# Stepwise edits to a minibinder against a DUF2147 domain-containing protein

The target is a DUF2147 domain-containing protein from Hyphomicrobiales.

Target sequence: MMMRRIAALCYISLAGCSALAAQERSPDGVWLRDDGNARVRIAPCGSKLCATNLWIKDTSKGEEVGDRLVMSLDRKSDSELTGTAYDPKRQKTYRITVIVNSTSLTTRGCILGGLLCRGVNWTPAKGG

Starting binder sequence: GEKLKIRFADGEIFEADLEKLKEMPKYSPEFVKKLKEKAKHGKELHPNKTKEEVEKLSEDEFIELLASLQ

The two are predicted to dock like this:
């Protein structure tokens, strides 16, 4: 049986206060990669999310404007999504975790079945 | 858990997630422990390959490559 005091306090707090409950955070937006080399838009594309390069500072290593990852993500918490990212240009699929903080993203991309990973931090940026 | 840092010949740095080896029955706990010991004291492994070259390896070939490095 649940403790009466705990249940009553939770009820009164919810009923007596319009405080916002924690909400699911969205990775949608325009983001700057922590190396400064890319601005990327994350937005719905059908039932999935797409990350599209809006701006690339140094294209010499093969990153280009318009390059796109197609992400199939499941939500694991208010702030965390996990799944796959498909790169159609390279025909490769990566395992990816996306953590949405209040003013930033953290992404962790993995190759070789999840054995080999790299983490990236992103901050809000202007679109295109 | 401890991460095994790998610097590829093209300069990219990745981390190997050795916790996934515990899910693979082929690799004994002793083998996994020996690989994790390479990560101690912040050492980077240098396979003398690019990330692109390593992506062509199977998971087993990659794990064997790691085991062979100093």
């Amino acid at each position: 049986m649940m403790m009466r005091r705990i249940a009553a306090l939770c009820y009164i707090s919810l009923a007596g206060c319009s405080a916002l409950a924690a909400q699911e955070r969205s990775p949608d937006g325009v983001w700057l990669r922590d190396d400064g080399n890319a601005r990327v838009r994350i937005a719905p594309c059908g039932s999935k999310l797409c990350a599209t390069n809006l701006w690339i500072k140094d294209t010499s290593k093969g990153e280009e404007v318009g390059d796109r990852l197609v992400m199939s993500l499941d939500r694991k918490s208010d702030s965390e999504l996990t799944g796959t990212a498909y790169d159609p240009k390279r025909q490769k699929t990566y395992r990816i975790t996306v953590i949405v903080n209040s003013t930033s993203l953290t992404t962790r991309g993995c190759i070789l079945g999840g054995l080999l990973c790299r983490g990236v931090n992103w901050t809000p940026a202007k679109g295109g | 858990g401890e991460k095994l840092k790998i610097r590829f010949a093209d300069g990219e740095i990745f981390e190997a997630d050795l916790e996934k080896l515990k899910e693979m029955p082929k690799y004994s706990p002793e083998f996994v422990k020996k690989l994790k010991e390479k990560a101690k004291h912040g050492k980077e492994l240098h396979p003398n390959k690019t990330k692109e070259e390593v992506e062509k390896l199977s998971e087993d070939e990659f794990i064997e490559l790691l085991a062979s490095l100093q």

All structures and binding outcomes described here are computed predictions, and none comes from an experiment.

## Step 1: Ala16Leu, Lys20Ala

Against the target, Ala16Leu with Lys20Ala makes for a better predicted binder. On the binder's second strand, Ala16 only grazes target Leu115 and Leu116, whereas leucine packs against both. In the first helix, Ala20 gives up the lysine's contact with target Gly114. Added hydrophobic burial plausibly explains the gain, although the edits are not tested separately. This design becomes the baseline, on which further edits are made and judged.

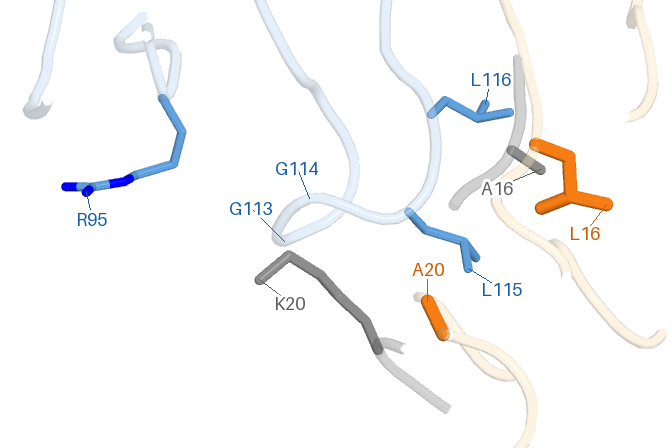
Ala16Leu and Lys20Ala near target Gly114, Leu115 and Leu116, with old side chains in gray, new ones in orange and target residues in blue. Each close-up shows one of several predicted models, with close polar atoms joined by dashes; the text goes by what most predictions agree on, which may be fewer bonds.

## Step 2: Glu15Ile, Leu16Phe

With Glu15Ile and Leu16Phe, predicted binding is about on par with the baseline. Binder position 15 keeps its hydrogen bond to target Cys117, which joins the backbones and needs no particular side chain. Phe16 covers target Leu115 and Leu116 as leucine does, but binder Asp17 loses its backbone bond to Leu115. Neither edit is kept.

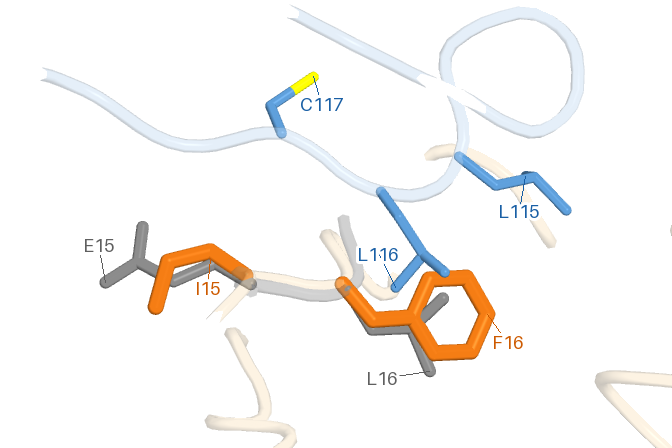
Glu15Ile and Leu16Phe beside target Leu115, Leu116 and Cys117.

## Step 3: Ile6Leu, Glu55Gly

The Ile6Leu, Glu55Gly variant loses predicted affinity. Leu6, on the binder's first strand, makes fuller contact with target Leu116, but Gly55 in the third helix no longer packs against target Ile111. Glycine removes the side chain and tends to destabilize helices, which may outweigh the new contact. The baseline stands.

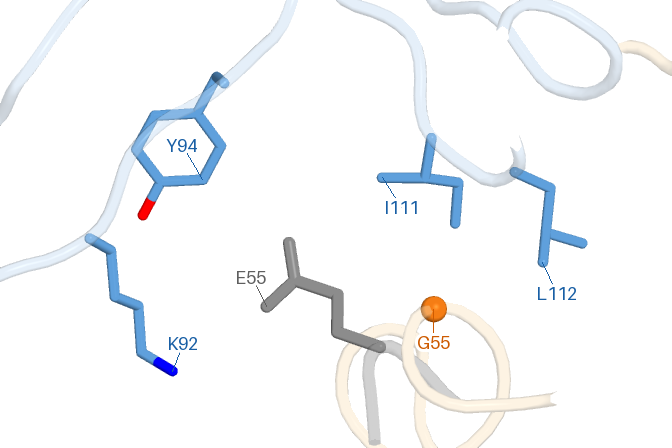
Glu55Gly with target Lys92, Tyr94, Ile111 and Leu112.

## Step 4: Lys3Asp, Leu16Val

Incorporating Lys3Asp and Leu16Val is expected to leave affinity about the same. On the binder's first strand, Asp3 turns a like-charge encounter with target Arg108 into a salt bridge. The shorter Val16, however, hardly reaches target Leu115 and Leu116, and binder Phe14 comes off target Ile111. These effects may cancel, and the edits are dropped.

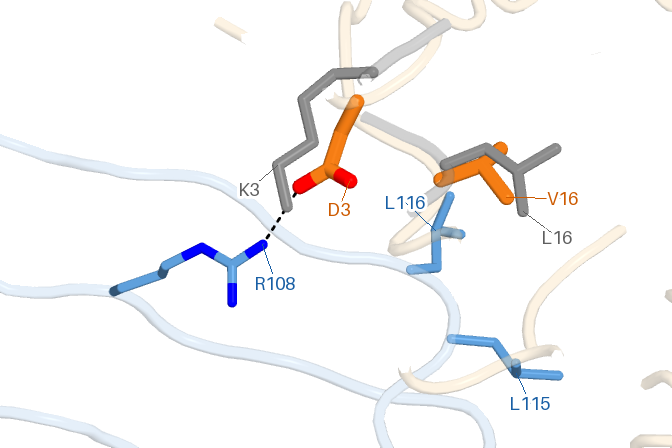
Lys3Asp and Leu16Val with target Arg108, Leu115 and Leu116.

## Step 5: Lys3Asp, Phe8Met, Leu16Thr

When Lys3Asp, Phe8Met and Leu16Thr are modeled, the complex is destabilized. Asp3 again pairs with target Arg108, and Met8 on the first strand preserves contact with target Leu116. Small, polar Thr16 only skims the target's leucine pair. The contacts resemble those of step 4, so the poorer result could reflect either threonine's polarity or the loss of the Phe8 ring. None of the edits is retained.

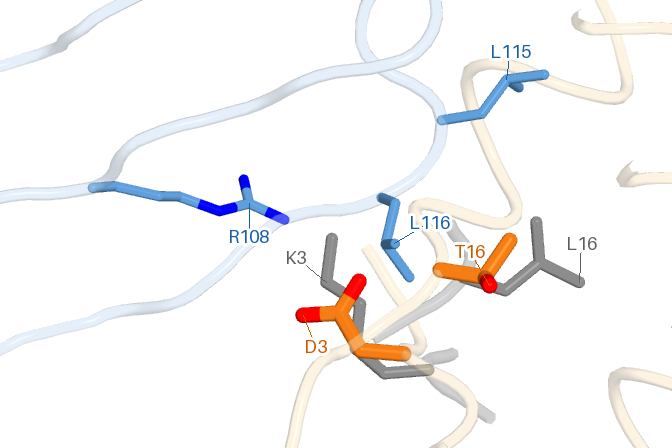
Leu16Thr and Lys3Asp near target Arg108, Leu115 and Leu116.

## Step 6: Ile6Thr, Val54Trp

Ile6Thr with Val54Trp makes for a far worse predicted binder and is discarded. Thr6, like isoleucine, is only marginally in contact with target Leu116. In the binder's third helix, Trp54 loses valine's light contact with target Leu112 and Leu116, and binder Glu59 leaves Leu112. These modest changes do not explain so large a drop; disturbed packing within the binder is one possibility.

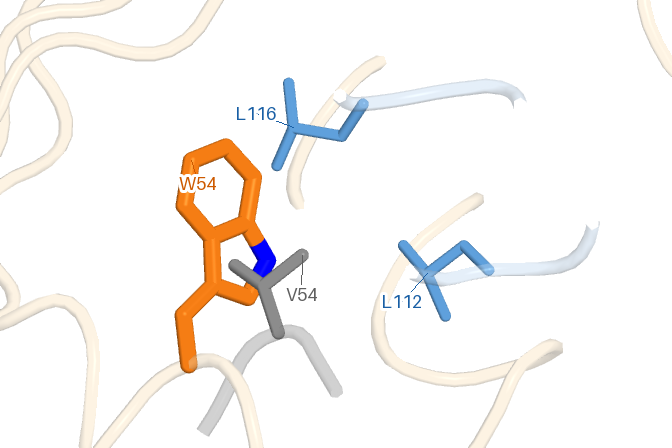
Val54Trp with target Leu112 and Leu116.

## Step 7: Phe8His, Leu16Ile

With Phe8His and Leu16Ile, the binder is predicted to be looser than the baseline. The more polar His8 retreats from target Leu116, and Ile16 only brushes target Leu115 and Leu116, as the other β-branched residues, valine and threonine, do. A new salt bridge from binder Asp17 to target Arg108 apparently cannot replace the packing. The baseline is unchanged.

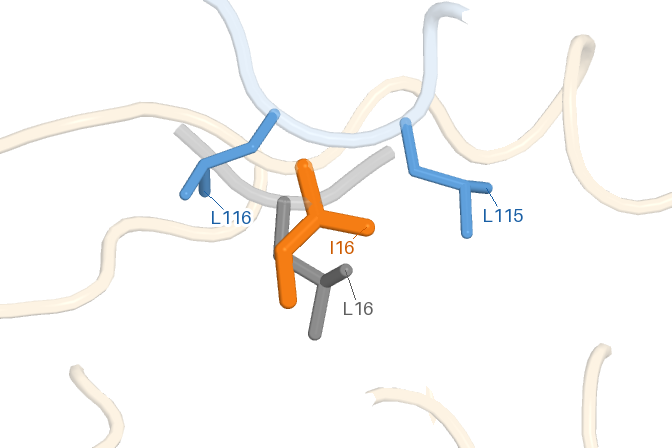
Leu16Ile beside target Leu115 and Leu116.

## Step 8: Leu16Lys, Glu59Ala

The Leu16Lys, Glu59Ala variant suffers a large loss of predicted affinity. Lys16 gives up close packing with target Leu115 and Leu116, and binder Asp17 loses its backbone bond to Leu115. In the fourth helix, Ala59 no longer rests on target Leu112. A charge beside the hydrophobic leucines is a likely cost, though either edit may contribute. Both are rejected.

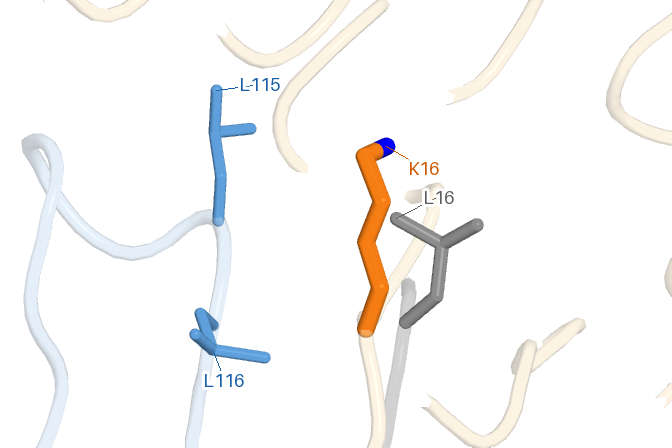
Leu16Lys beside target Leu115 and Leu116.

## Step 9: Phe14Arg, Ala20Lys, Glu55Val

Incorporating Phe14Arg, Ala20Lys and Glu55Val is expected to reduce affinity sharply. In the baseline, Phe14 on the binder's second strand nestles among target Ile111, Leu116, Cys117 and Arg118. Arginine would bring positive charge into this largely nonpolar site, next to another arginine. The variant cannot be placed reliably on the target, so its contacts and each edit's share of the loss are unknown. It is not kept.

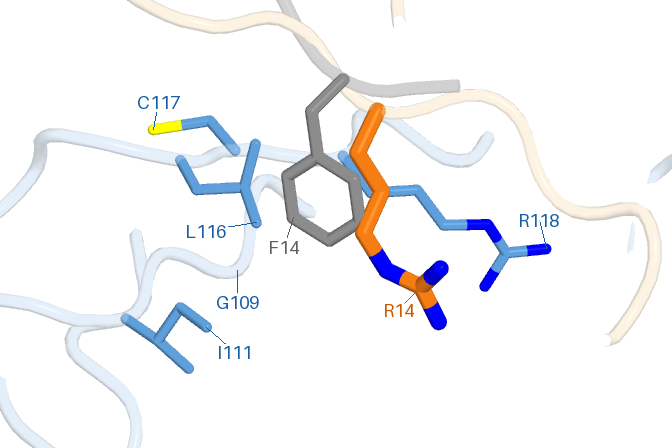
Phe14Arg with target Ile111, Leu116, Cys117 and Arg118.

## Step 10: Ile6Val, Glu59Met, Phe62Glu

Modeling Ile6Val, Glu59Met and Phe62Glu gives a less stable complex. Phe62, in the binder's fourth helix, spans target Leu112, Leu115 and Leu116, whereas glutamate reaches only Leu112. Met59 has no lasting target contact, although Val6 packs against Leu116. Trading an aromatic ring for a charge probably suits this leucine cluster poorly. The baseline is retained.

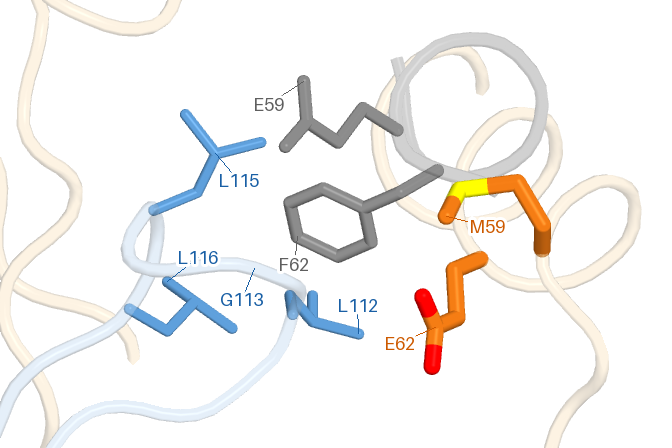
Phe62Glu and Glu59Met near target Leu112, Leu115 and Leu116.

## Step 11: Phe14Val, Glu15Phe, Ala20Trp

Together, Phe14Val, Glu15Phe and Ala20Trp make for a much worse predicted binder. No dependable binding arrangement emerges, so new contacts cannot be assigned. Valine may be too small to fill the site of binder Phe14, but the bulky rings at positions 15 and 20 could also interfere. All three edits are dropped.

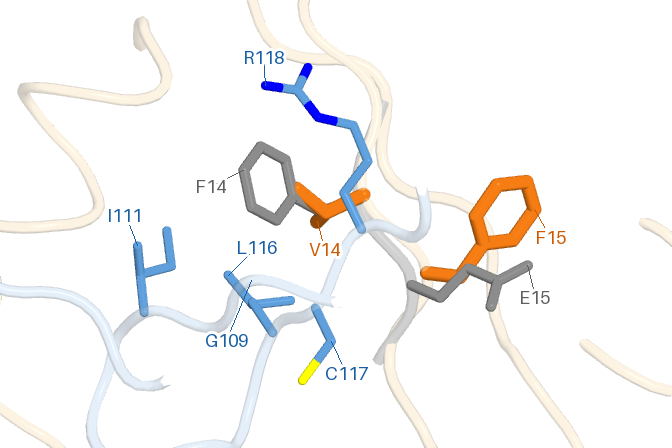
Phe14Val and Glu15Phe laid onto the baseline pose, with target Ile111, Leu116, Cys117 and Arg118.

## Step 12: Phe14His, Glu15Arg, Asp17Gln

With Phe14His, Glu15Arg and Asp17Gln, computed binding is looser than for the baseline, which stays in place. The binder shifts, and His14 now hydrogen-bonds to the backbone of target Leu112 and leans on Leu115. Binder positions 15 and 17 lose their backbone bonds to target Cys117 and Leu115. Along with steps 9 and 11, this suggests that Phe14 helps hold the strand pairing in place, though it is never edited alone.

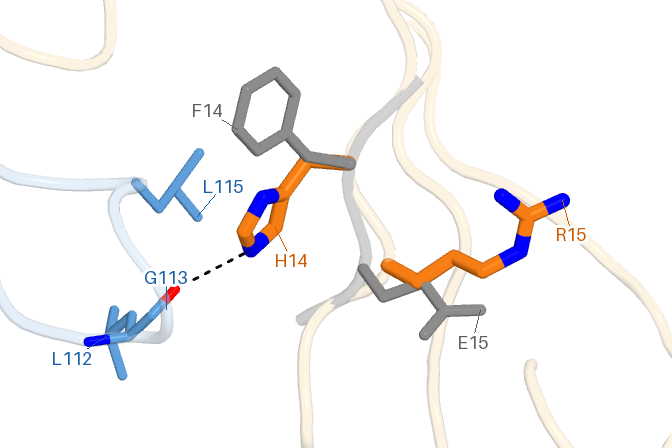
Phe14His and Glu15Arg near target Leu112, Gly113 and Leu115, with the old binder laid onto the new pose.

## Step 13: Glu19Asp, Lys56Asn, Ser58Thr

The Glu19Asp, Lys56Asn, Ser58Thr variant gains predicted affinity. None of the original residues engages the target consistently. Asn56, in the binder's third helix, now hydrogen-bonds to target Lys92, and loop residue Thr58 grazes target Leu112, while Asp19 in the first helix stays out of contact. Binder Ile6 also settles against target Leu116. Replacing a positive charge with a hydrogen-bond acceptor near Lys92 is a plausible benefit. All three edits enter the baseline.

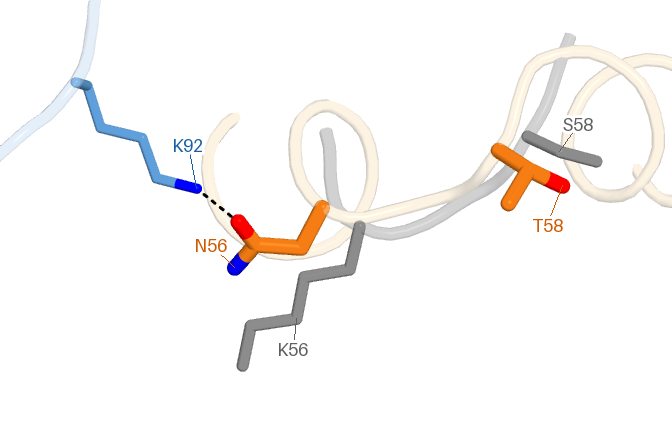
Lys56Asn and Ser58Thr with target Lys92.

## Step 14: Leu57Met, Phe62Leu

Incorporating Leu57Met and Phe62Leu is expected to reduce affinity. Binder loop position 57 remains at the fringe of target Leu112. Leu62 holds target Leu112 and Leu115 but misses Leu116, and binder Ile6 also loses its packing there. Hydrophobicity alone therefore seems insufficient at position 62, where the ring's reach may matter. The edits are set aside.

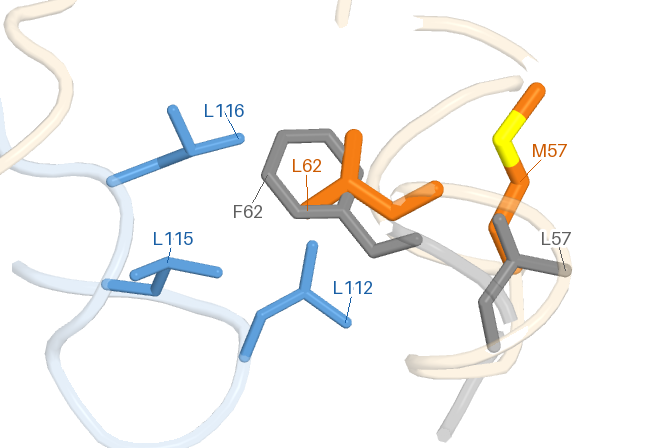
Phe62Leu and Leu57Met with target Leu112, Leu115 and Leu116.

## Step 15: Glu12Ser, Ile13Tyr

When Glu12Ser and Ile13Tyr are modeled, the complex is strongly destabilized. On the binder's second strand, Ser12 forfeits the salt bridge to target Arg118, while Tyr13 gains packing and a backbone hydrogen bond with that residue. Binder Ile6, Phe14 and Asn56 lose contacts with target Leu116, Cys117 and Lys92, respectively. These scattered losses suggest a poorer overall fit, and neither edit is carried forward.

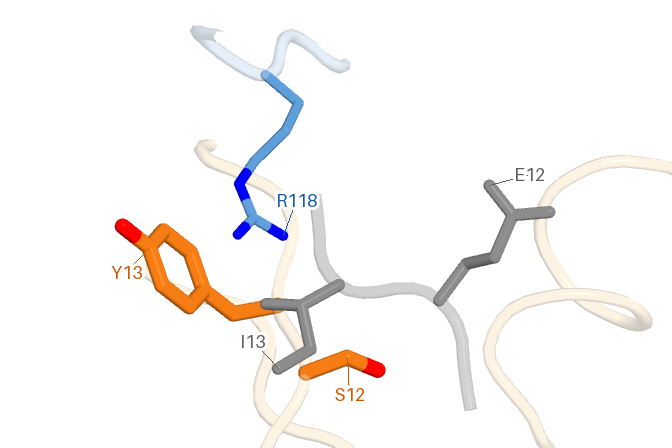
Ile13Tyr and Glu12Ser beside target Arg118.

## Step 16: Ile6Ala, Ile13Val

Ile6Ala with Ile13Val makes for a worse predicted binder. Ala6 scarcely reaches target Leu116, against which isoleucine packs, while position 13 stays only lightly in touch with target Arg118. Lost hydrophobic bulk at binder position 6 is the likelier cause, despite a new contact between binder Glu55 and target Tyr94. The baseline stands.

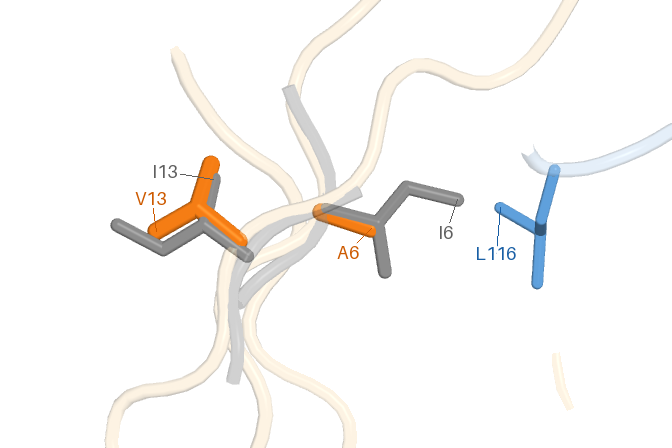
Ile6Ala and Ile13Val with target Leu116.

## Step 17: Lys51Arg, Glu55Tyr

With Lys51Arg and Glu55Tyr, predicted binding is looser than for the baseline. In the binder's third helix, position 51 leaves target Ile111 and brings its positive charge close to target Arg90. Tyr55 adds packing with target Lys92 and a hydrogen bond to the Thr93 backbone, but binder Phe14 loses Ile111. Repulsion and lost packing may outweigh the additions. Neither edit is kept.

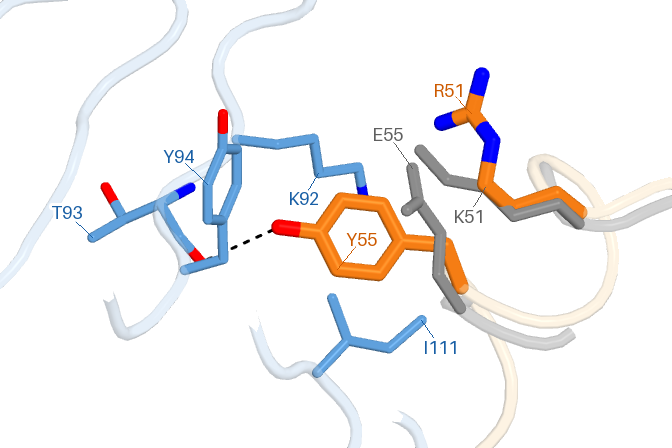
Glu55Tyr and Lys51Arg with target Lys92, Thr93, Tyr94 and Ile111.

## Step 18: Glu12Leu, Glu55Asp

The Glu12Leu, Glu55Asp variant gains predicted affinity and becomes the baseline. Where binder Glu55 packs only against target Ile111, Asp55 also meets target Lys92 and Tyr94, with a backbone hydrogen bond to the former and a hydrogen bond to the latter. Leu12 gives up the salt bridge to target Arg118, but binder Ile13 gains a backbone bond to that residue. The salt bridge thus appears dispensable, and closer seating of the helix and strand may explain the gain.

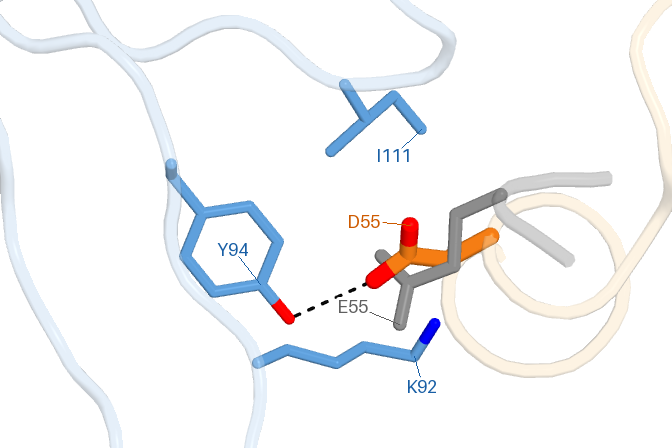
Glu55Asp with target Lys92, Tyr94 and Ile111.

## Step 19: Glu52Asn, Asp55Glu

Incorporating Glu52Asn and Asp55Glu is not expected to alter affinity appreciably. In the binder's third helix, Asn52 replaces a salt bridge to target Arg90 with a hydrogen bond. Glu55 loses the backbone bond to target Lys92 but keeps the packing and the bond to target Tyr94. Either acid seems to fit, which cautions against crediting step 18 to aspartate alone. The edits are not adopted.

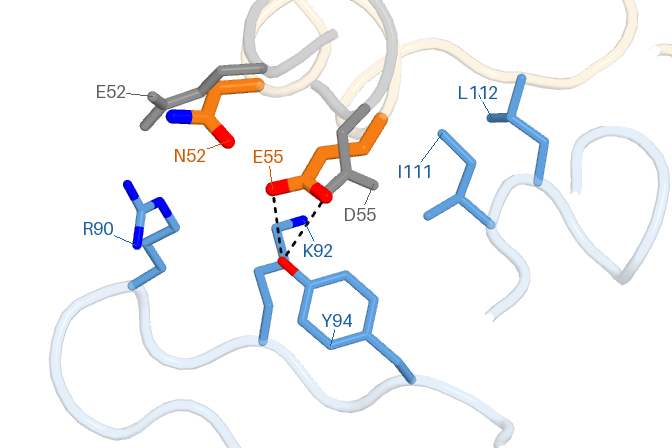
Asp55Glu and Glu52Asn with target Arg90, Lys92, Tyr94 and Ile111.

## Final design

The best design is that of step 18, carrying Glu12Leu, Ala16Leu, Glu19Asp, Lys20Ala, Glu55Asp, Lys56Asn and Ser58Thr. It is predicted to bind far better than the starting design, and its interface is modeled with confidence.

Final binder sequence: GEKLKIRFADGLIFELDLDALKEMPKYSPEFVKKLKEKAKHGKELHPNKTKEEVDNLTEDEFIELLASLQ

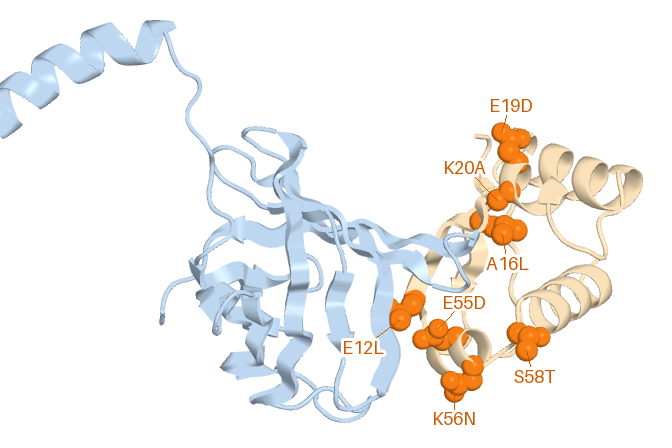
The final complex, with the target in pale blue, the binder in pale orange and side chains that differ from the start as orange spheres.

## What the target wants from a binder

The predictions favor a binder that pairs a strand with the target and covers the hydrophobic patch of target Ile111, Leu112, Leu115 and Leu116. Binder positions 15 and 17 supply the backbone bonds, while Phe14 and Phe62 provide broad aromatic packing, supported by Ile6. Leucine or phenylalanine at binder position 16 covers the adjacent target leucines most fully.

Around this core, the predictions favor acidic or neutral polar partners for target Arg90, Lys92 and Tyr94: glutamate or asparagine at binder position 52, aspartate or glutamate at 55, and asparagine at 56. A salt bridge to target Arg108 or Arg118 does not ensure a better design.

Because every step combines edits, the cautions are inferences. The predictions disfavor replacing binder Phe8, Phe14 or Phe62, placing polar or charged side chains at 16, and shrinking Ile6. In the binder's third helix, they argue against arginine at 51, tryptophan at 54 and giving up the acid at 55.